User: The target is a peroxiredoxin from Gemmatimonadota.

Target sequence: MAPSKALSPGDLAPDFSLVHRPGEDPVRLSHEIRSGPVILFFFPLAFSSVCTEELCALAEAWKGWDEAGVRVLGISVDSPFALARFAQVCDAEFPLLSDFNREACTAFGVRNDNFYGMEGVANRSVFLVDGAGIIRYVWISEDASRLPDLEEVRTALAELKARAVQS

Starting minibinder: MSSEEKLEKFSPDEYLQIFEQDVAFYIKNNFNKKQSYNQMKFKVPIFSEVVGPEIVERMEKMLEKLRKIFEEQ

The two are predicted to dock like this:
Amino acid sequence: MAPSKALSPGDLAPDFSLVHRPGEDPVRLSHEIRSGPVILFFFPLAFSSVCTEELCALAEAWKGWDEAGVRVLGISVDSPFALARFAQVCDAEFPLLSDFNREACTAFGVRNDNFYGMEGVANRSVFLVDGAGIIRYVWISEDASRLPDLEEVRTALAELKARAVQS
Amino acid sequence: MSSEEKLEKFSPDEYLQIFEQDVAFYIKNNFNKKQSYNQMKFKVPIFSEVVGPEIVERMEKMLEKLRKIFEEQ
């Protein structure tokens, strides 16, 4: 049963299987976490000015996170065709996955059915999922125009990586 | 660069093609009809920031076709 509110740190991340490109095998969260932590970045709609600002900021920040061994997956309810073109706007090299059936946004509790009168979009949010599938960081926008603090995300990632090295 | 400048990477005709591809995708896939139409309706003002009124008019015509197809199903 899908939760009525967003998931929290300590929760098990629900698995999903989402399309990256038409004709490719879907991307499955349970597979992606085997290679290390994964950042999930939900956003409402491709090509809006706010989502474009976010994508470009994340594309730049990702370069340092990629070197640290972190997977980034962007997720919205846009079609896989729209998302393929949206990734090109900022030359994003990480996947943008189509949640067109609202599977992931519903399971993570970030589905919004009243976004400026629009039904079934993801609230802007960030989840950090560790290799065991446990959510370690959550940020969810309270204001549709507010962007995530990517330095806060970097800090959460650094703390997770530091614990893994010391163990 | 501003998000507006980044969005100018595509021409108005390319944004129309993106919109057309979405309409075709929603028609082909068995989505919730009301939700799909509502989502596409809200894409028109998003694209109007980077396309001219002739392209907006063409997008609106495609949206009307989508509405009619969904009502007939």
């Amino acid at each position: 049963m899908a939760p009525s509110k967003a998931l929290s740190p300590g929760d098990l991340a629900p698995d999903f299987s989402l399309v990256h490109r038409p004709g490719e095998d879907p991307v499955r969260l349970s597979h992606e976490i085997r290679s290390g932590p994964v950042i999930l970045f939900f956003f409402p709609l491709a090509f809006s000015s706010v989502c474009t600002e976010e994508l470009c900021a994340l594309a730049e920040a990702w370069k340092g996170w990629d070197e640290a061994g972190v997977r980034v997956l962007g997720i919205s309810v846009d079609s896989p065709f729209a998302l393929a073109r949206f990734a090109q706007v900022c030359d994003a090299e990480f996947p943008l996955l189509s949640d067109f059936n609202r599977e992931a946004c519903t399971a993570f509790g970030v589905r919004n059915d009243n976004f400026y009168g629009m039904e079934g979009v993801a609230n802007r949010s960030v989840f950090l999922v560790d290799g065991a599938g446990i959510i370690r960081y959550v940020w969810i926008s309270e204001d549709a125009s507010r962007l995530p603090d990517l330095e806060e995300v970097r800090t959460a990632l650094a703390e997770l990586k530091a614990r893994a090295v010391q163990s | 660069m501003s998000s507006e400048e980044k969005l100018e990477k595509f021409s108005p005709d390319e944004y129309l093609q993106i919109f057309e591809q979405d309409v075709a995708f929603y028609i082909k896939n068995n989505f919730n009809k009301k939700q799909s139409y509502n989502q596409m309706k809200f894409k028109v003002p998003i694209f109007s920031e980077v396309v001219g009124p002739e392209i907006v008019e063409r997008m609106e015509k495609m949206l009307e076709k989508l509405r009619k197809i969904f009502e007939e199903q």

Reply: All structures and binding outcomes here are computed predictions, not measurements.

User: How does K6G/D22V fare?

Reply: It ranks far lower than the starting design, which remains the incumbent. Binder Lys6 rests against target Cys56, and binder Asp22 hydrogen-bonds to target Ser79. Glycine has no side chain and valine's cannot hydrogen-bond, so either loss could matter. The candidate cannot be placed reliably.

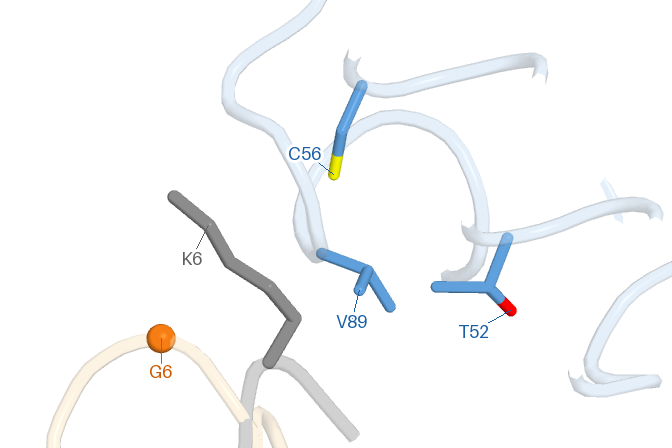
K6G overlaid on the earlier pose, with the old side chain gray, the new residue orange and target Thr52, Cys56 and Val89 blue. Only one of the repeated predictions is pictured each time, with dashes for its possible hydrogen bonds; a bond that most other predictions lack is treated as absent in the text.

User: What about L7E/E14W?

Reply: This ranks far worse. Binder Leu7 sits against target Phe47, Thr52 and Val89, a largely nonpolar patch that probably disfavors a charge. Glu7 holds no lasting contact, and binder Ser3 and Lys6 also detach. Trp14 reaches target Phe47, Arg85 and Val89 but gives up Glu14's salt bridge to Arg85.

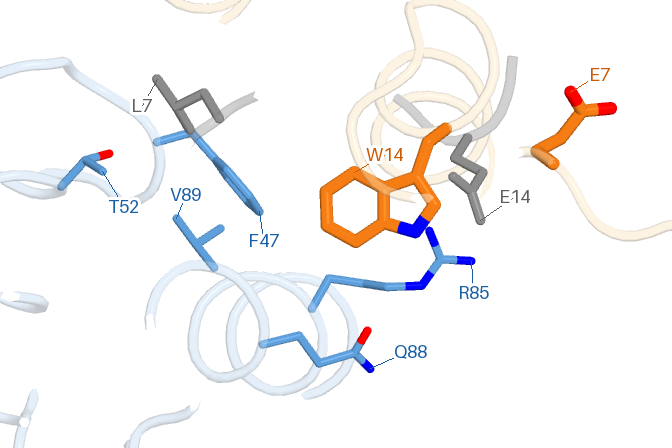
L7E/E14W with target Phe47, Thr52, Arg85, Gln88 and Val89.

User: And L7N/Q21N?

Reply: The candidate ranks far lower, with no dependable pose. Asparagine puts a polar group in binder Leu7's greasy site, and at position 21 it shortens the glutamine that lies against target Phe81. The two effects cannot be separated.

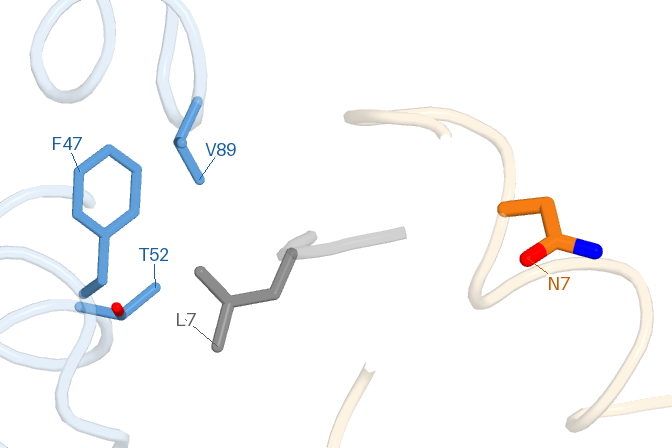
L7N overlaid on the earlier pose, with target Phe47, Thr52 and Val89.

User: What does K9E/F47V do?

Reply: It is predicted to be very harmful. Binder Lys9 forms a salt bridge with target Asp91, hydrogen-bonds to the Gln88 backbone and touches Val89; the oppositely charged Glu9 keeps none of this. Binder Phe47 meets the target's own Phe47, which the smaller valine only grazes.

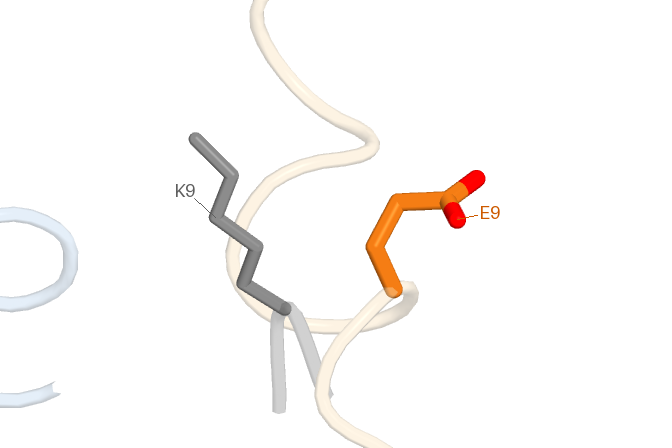
K9E with the old binder overlaid on the new pose, where no target residue is near enough to draw.

User: How about Q35V/E49F?

Reply: That ranks lower. Binder Gln35, in the third helix, hydrogen-bonds to target Arg102, whereas valine merely touches target Glu119. Binder Glu49 only skims target Ser49, and Phe49 finds no consistent partner. The lost hydrogen bond may contribute.

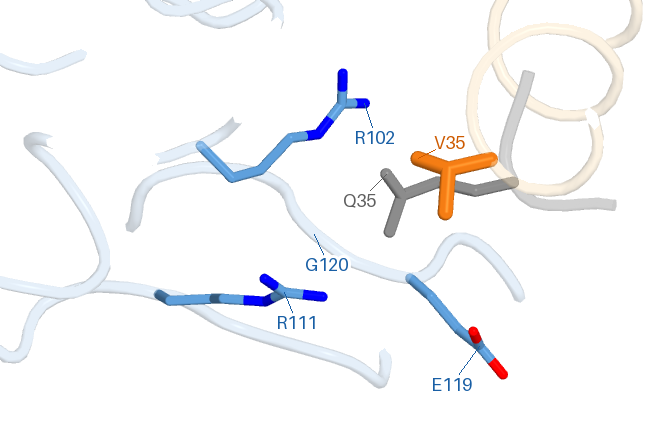
Q35V with target Arg102, Arg111, Glu119 and Gly120.

User: What happens with L7E/D22I?

Reply: It ranks far worse, and its placement is uncertain. A charge again replaces binder Leu7, while isoleucine cannot make binder Asp22's hydrogen bond to target Ser79. Both changes plausibly hurt.

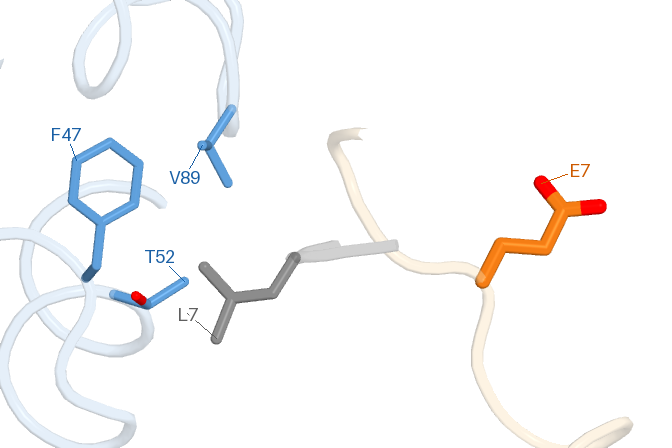
L7E overlaid on the earlier pose, with target Phe47, Thr52 and Val89.

User: And L7I/F31N?

Reply: This one also ranks far lower. Binder Ile7 keeps target Thr52 and Val89 but misses Phe47, and binder Ser3 and Lys6 lose their contacts, hinting that shape matters here as well as hydrophobicity. In the binder's loop, Asn31 trades Phe31's contact with target Phe100 for a hydrogen bond to Asn101.

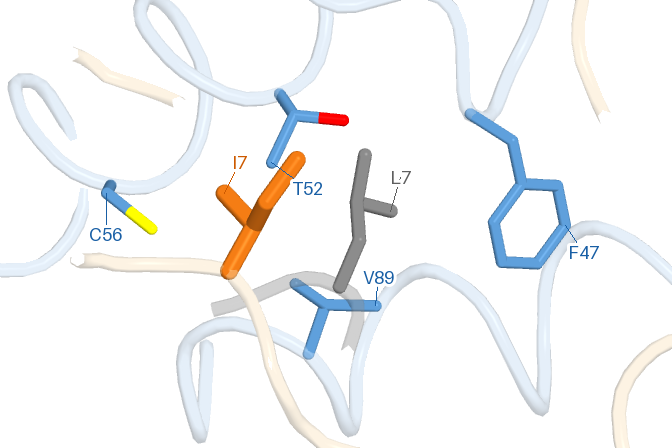
L7I with target Phe47, Thr52, Cys56 and Val89.

User: What comes of F25Y/Q35E?

Reply: The pair is predicted to be harmless, ranking about level, so the incumbent stays. Binder Tyr25 covers target Ser79, Pro80, Phe81 and Phe100 just as phenylalanine does. Binder Glu35 forms salt bridges with target Arg102 and Arg111, but nearby target Asp113 and Glu119 may offset that attraction.

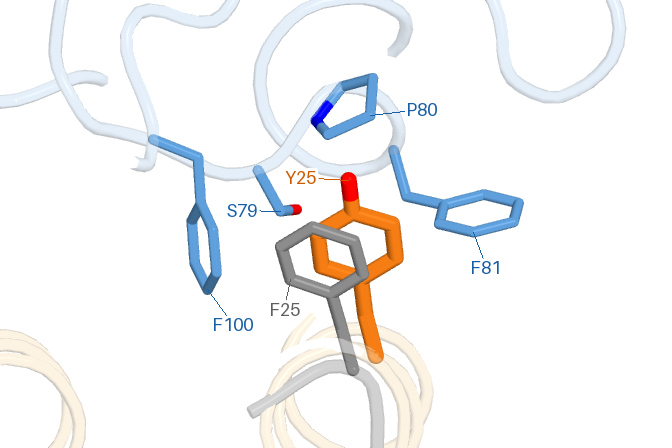
F25Y with target Ser79, Pro80, Phe81 and Phe100.

User: How does Q21E/N38Q compare?

Reply: It ranks higher and becomes the incumbent. Binder Glu21 exchanges glutamine's contact with target Phe81 for a salt bridge to Arg85. Binder Asn38 hardly reaches target Met118, but the longer Gln38 lies against it and hydrogen-bonds to the Glu119 backbone. Binder Asn32 also gains a hydrogen bond to the target's Phe100 backbone, and binder Lys34 a salt bridge to target Glu119, though Gln35 loses its bond to target Arg102. Either mutation could account for the gain.

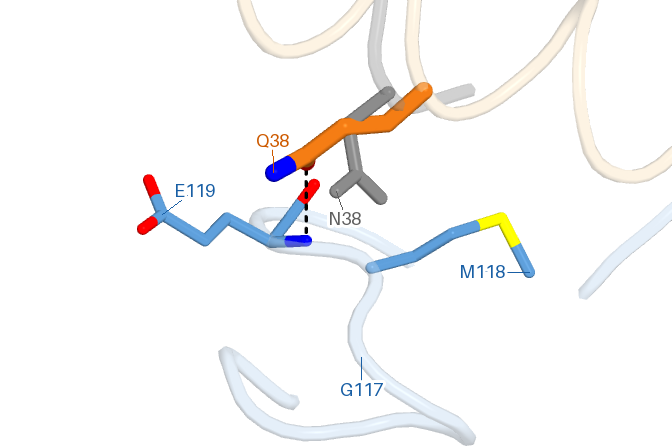
N38Q with target Gly117, Met118 and Glu119.

User: What about K6R/F10D?

Reply: It ranks far worse, with no trustworthy pose. Arg6 keeps the charge of the binder lysine beside target Cys56. Asp10 is more drastic, replacing a ring that contacts target Arg85, Gln88 and Val89 with a small acid, so it is the likelier cause.

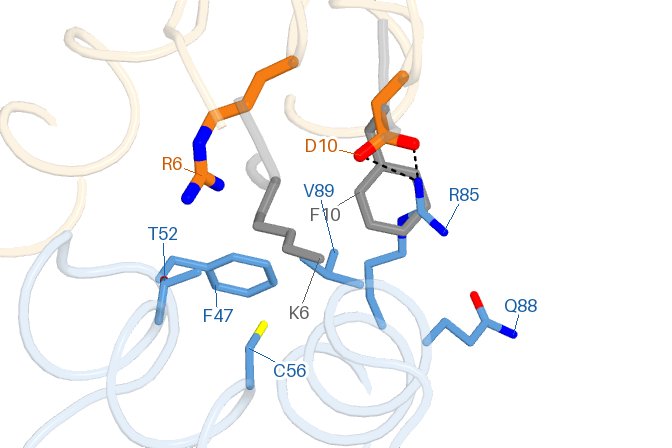
K6R/F10D with target Phe47, Thr52, Cys56, Arg85, Gln88 and Val89.

User: And F25L/Q39K?

Reply: The prediction is that they are very harmful together. Binder Leu25 retains target Ser79 and Phe100 but loses Pro80 and Phe81. Binder Gln39 touches target Leu45 and hydrogen-bonds to Asp78, while Lys39 instead brings a positive charge up to target Arg102. Reduced coverage and repulsion may both contribute.

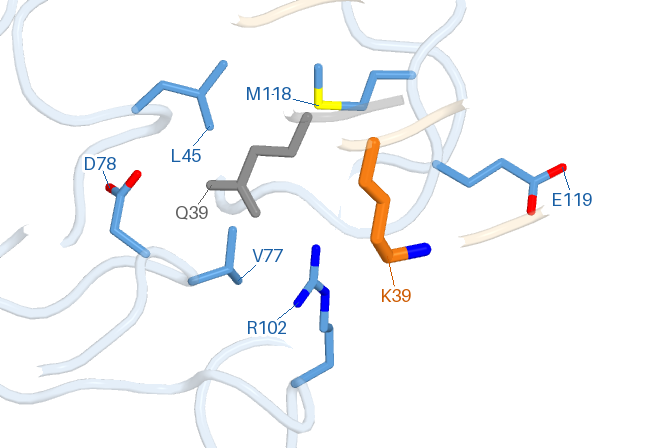
Q39K with target Leu45, Val77, Asp78, Arg102, Met118 and Glu119.

User: What does E14K/F42L do?

Reply: The candidate ranks lower. Binder Glu14 now only brushes target Arg85, and lysine sets a like charge against it. Binder Leu42 keeps target Leu45 and Met118 but loses Phe42's contact with Tyr116, suggesting that the ring's reach is useful.

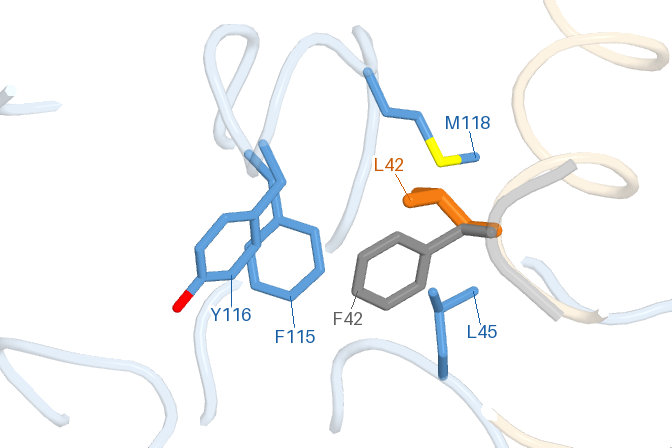
F42L with target Leu45, Phe115, Tyr116 and Met118.

User: How about E14I/E21D?

Reply: That ranks worse. Binder position 14 has little contact with target Arg85 either way. Binder Asp21, one carbon shorter than glutamate, loses the salt bridge to Arg85 and only skims target Phe81. The acid probably needs glutamate's length.

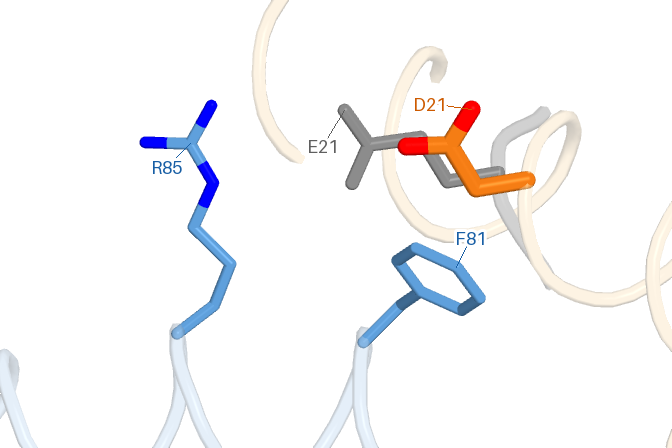
E21D with target Phe81 and Arg85.

User: And Y15E/N32T?

Reply: It ranks far lower, and the binder has no convincing placement. Glutamate removes binder Tyr15's ring from target Phe47, and threonine may not reproduce binder Asn32's hydrogen bond to the target's Phe100 backbone. Neither can be singled out.

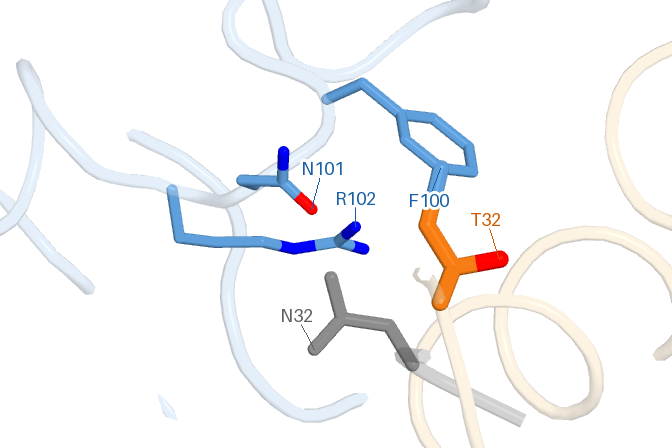
N32T with target Phe100, Asn101 and Arg102.

User: What happens with Q39M/I46L?

Reply: This pair is predicted to be helpful and is carried forward. Binder Met39 gives up glutamine's hydrogen bond to target Asp78 and its contact with Leu45, lying instead against Asp78 and Met118. A flexible, uncharged chain may suit that spot. Binder Leu46 keeps only target Ser48, where isoleucine also meets Leu45 and Phe47, so the contacts do not readily explain the gain.

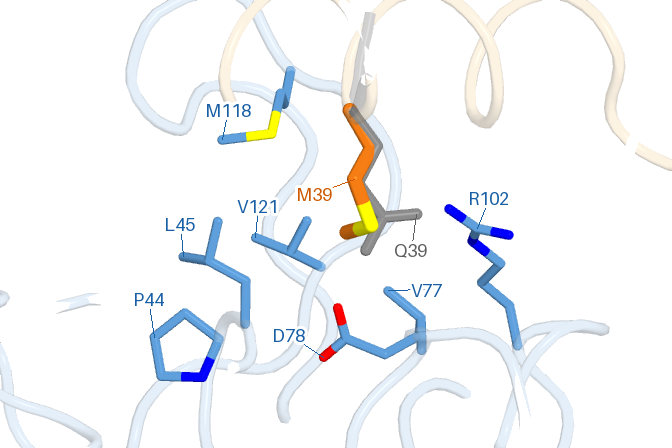
Q39M with target Pro44, Leu45, Val77, Asp78, Arg102, Met118 and Val121.

User: How does F25Y/F42M fare?

Reply: It ranks below the incumbent. Binder Tyr25 loses target Phe100 this time, and binder Asn32 loses its bond to that residue's backbone. Binder Met42 still meets target Leu45, Tyr116 and Met118. Since F25Y appears in an earlier neutral pair, losing the ring at 42 may be the cost, though the background differs.

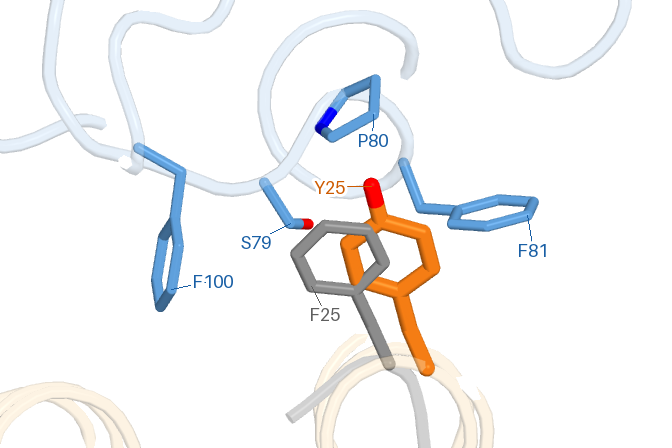
F25Y with target Ser79, Pro80, Phe81 and Phe100.

User: What about S3P/F31N?

Reply: The candidate ranks better and takes over as incumbent. Binder Pro3 gives up serine's hydrogen bond to the target's Ser49 backbone, but touches Ser49, Thr52 and now Glu53; proline often suits the start of a helix. Binder Phe31 has only marginal contact by now, whereas Asn31 hydrogen-bonds to target Asn101. The credit cannot be divided, but F31N's presence here points to L7I as the problem in their earlier pairing.

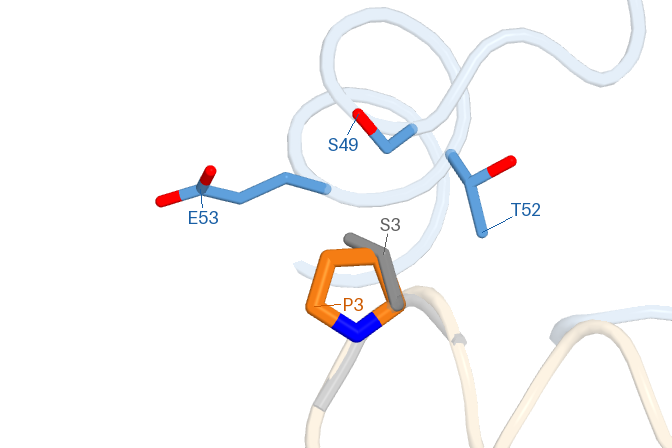
S3P with target Ser49, Thr52 and Glu53.

User: And Q35A/L66F?

Reply: It ranks worse. Binder Ala35 keeps target Glu119 but no longer reaches Arg102, and binder Tyr26 and Asn29 lose their contacts with target Phe100. Binder position 66, in the fourth helix, has no persistent target contact with either residue, so any effect there is presumably indirect.

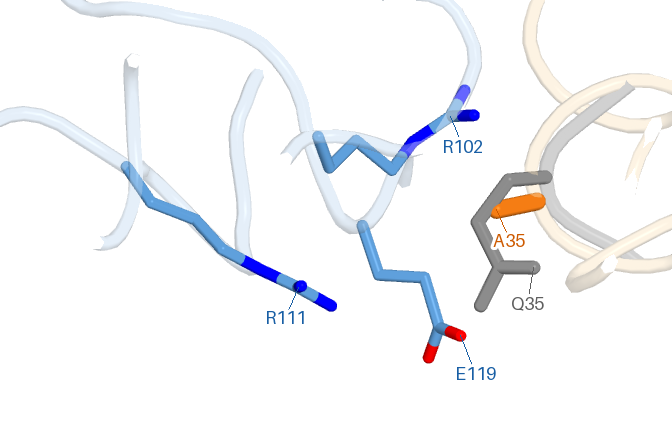
Q35A with target Arg102, Arg111 and Glu119.

User: Which design is best overall, and what does this target want?

Reply: The best carries S3P/Q21E/F31N/N38Q/Q39M/I46L. It ranks far higher than the start, and its interface is predicted with confidence.

Final sequence: MSPEEKLEKFSPDEYLQIFEEDVAFYIKNNNNKKQSYQMMKFKVPLFSEVVGPEIVERMEKMLEKLRKIFEEQ

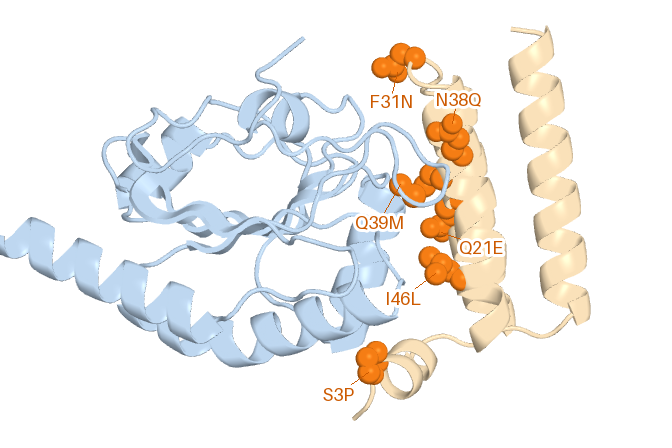
The final complex, with the target pale blue, the binder pale orange and side chains that differ from the start as orange spheres.

Because the mutations come in pairs, each position's preference is an inference. The predictions favor nonpolar cover around target Phe47 from binder Leu7, Phe10, Tyr15, Ile18 and Phe47, with leucine specifically at 7. They also favor an aromatic ring at binder 25 over target Pro80, Phe81 and Phe100, and phenylalanine at binder 42 against target Leu45, Tyr116 and Met118. Binder Pro3, Met39 and Leu46 fit alongside.

The favored polar groups have matching charge and enough reach: binder Lys9 to target Asp91, and binder Glu21 to target Arg85. Hydrogen bonds run from binder Asp22, Asn31, Asn32 and Gln38 to target Ser79, Asn101 and the backbones of Phe100 and Glu119, respectively. Binder position 35 appears to need a long polar side chain that reaches target Arg102.

The predictions argue against putting polar or charged residues in the nonpolar patch, removing the aromatic rings at 10, 15, 25, 42 or 47, shortening the side chains at 21 or 35, and placing lysine beside target Arg85 or Arg102.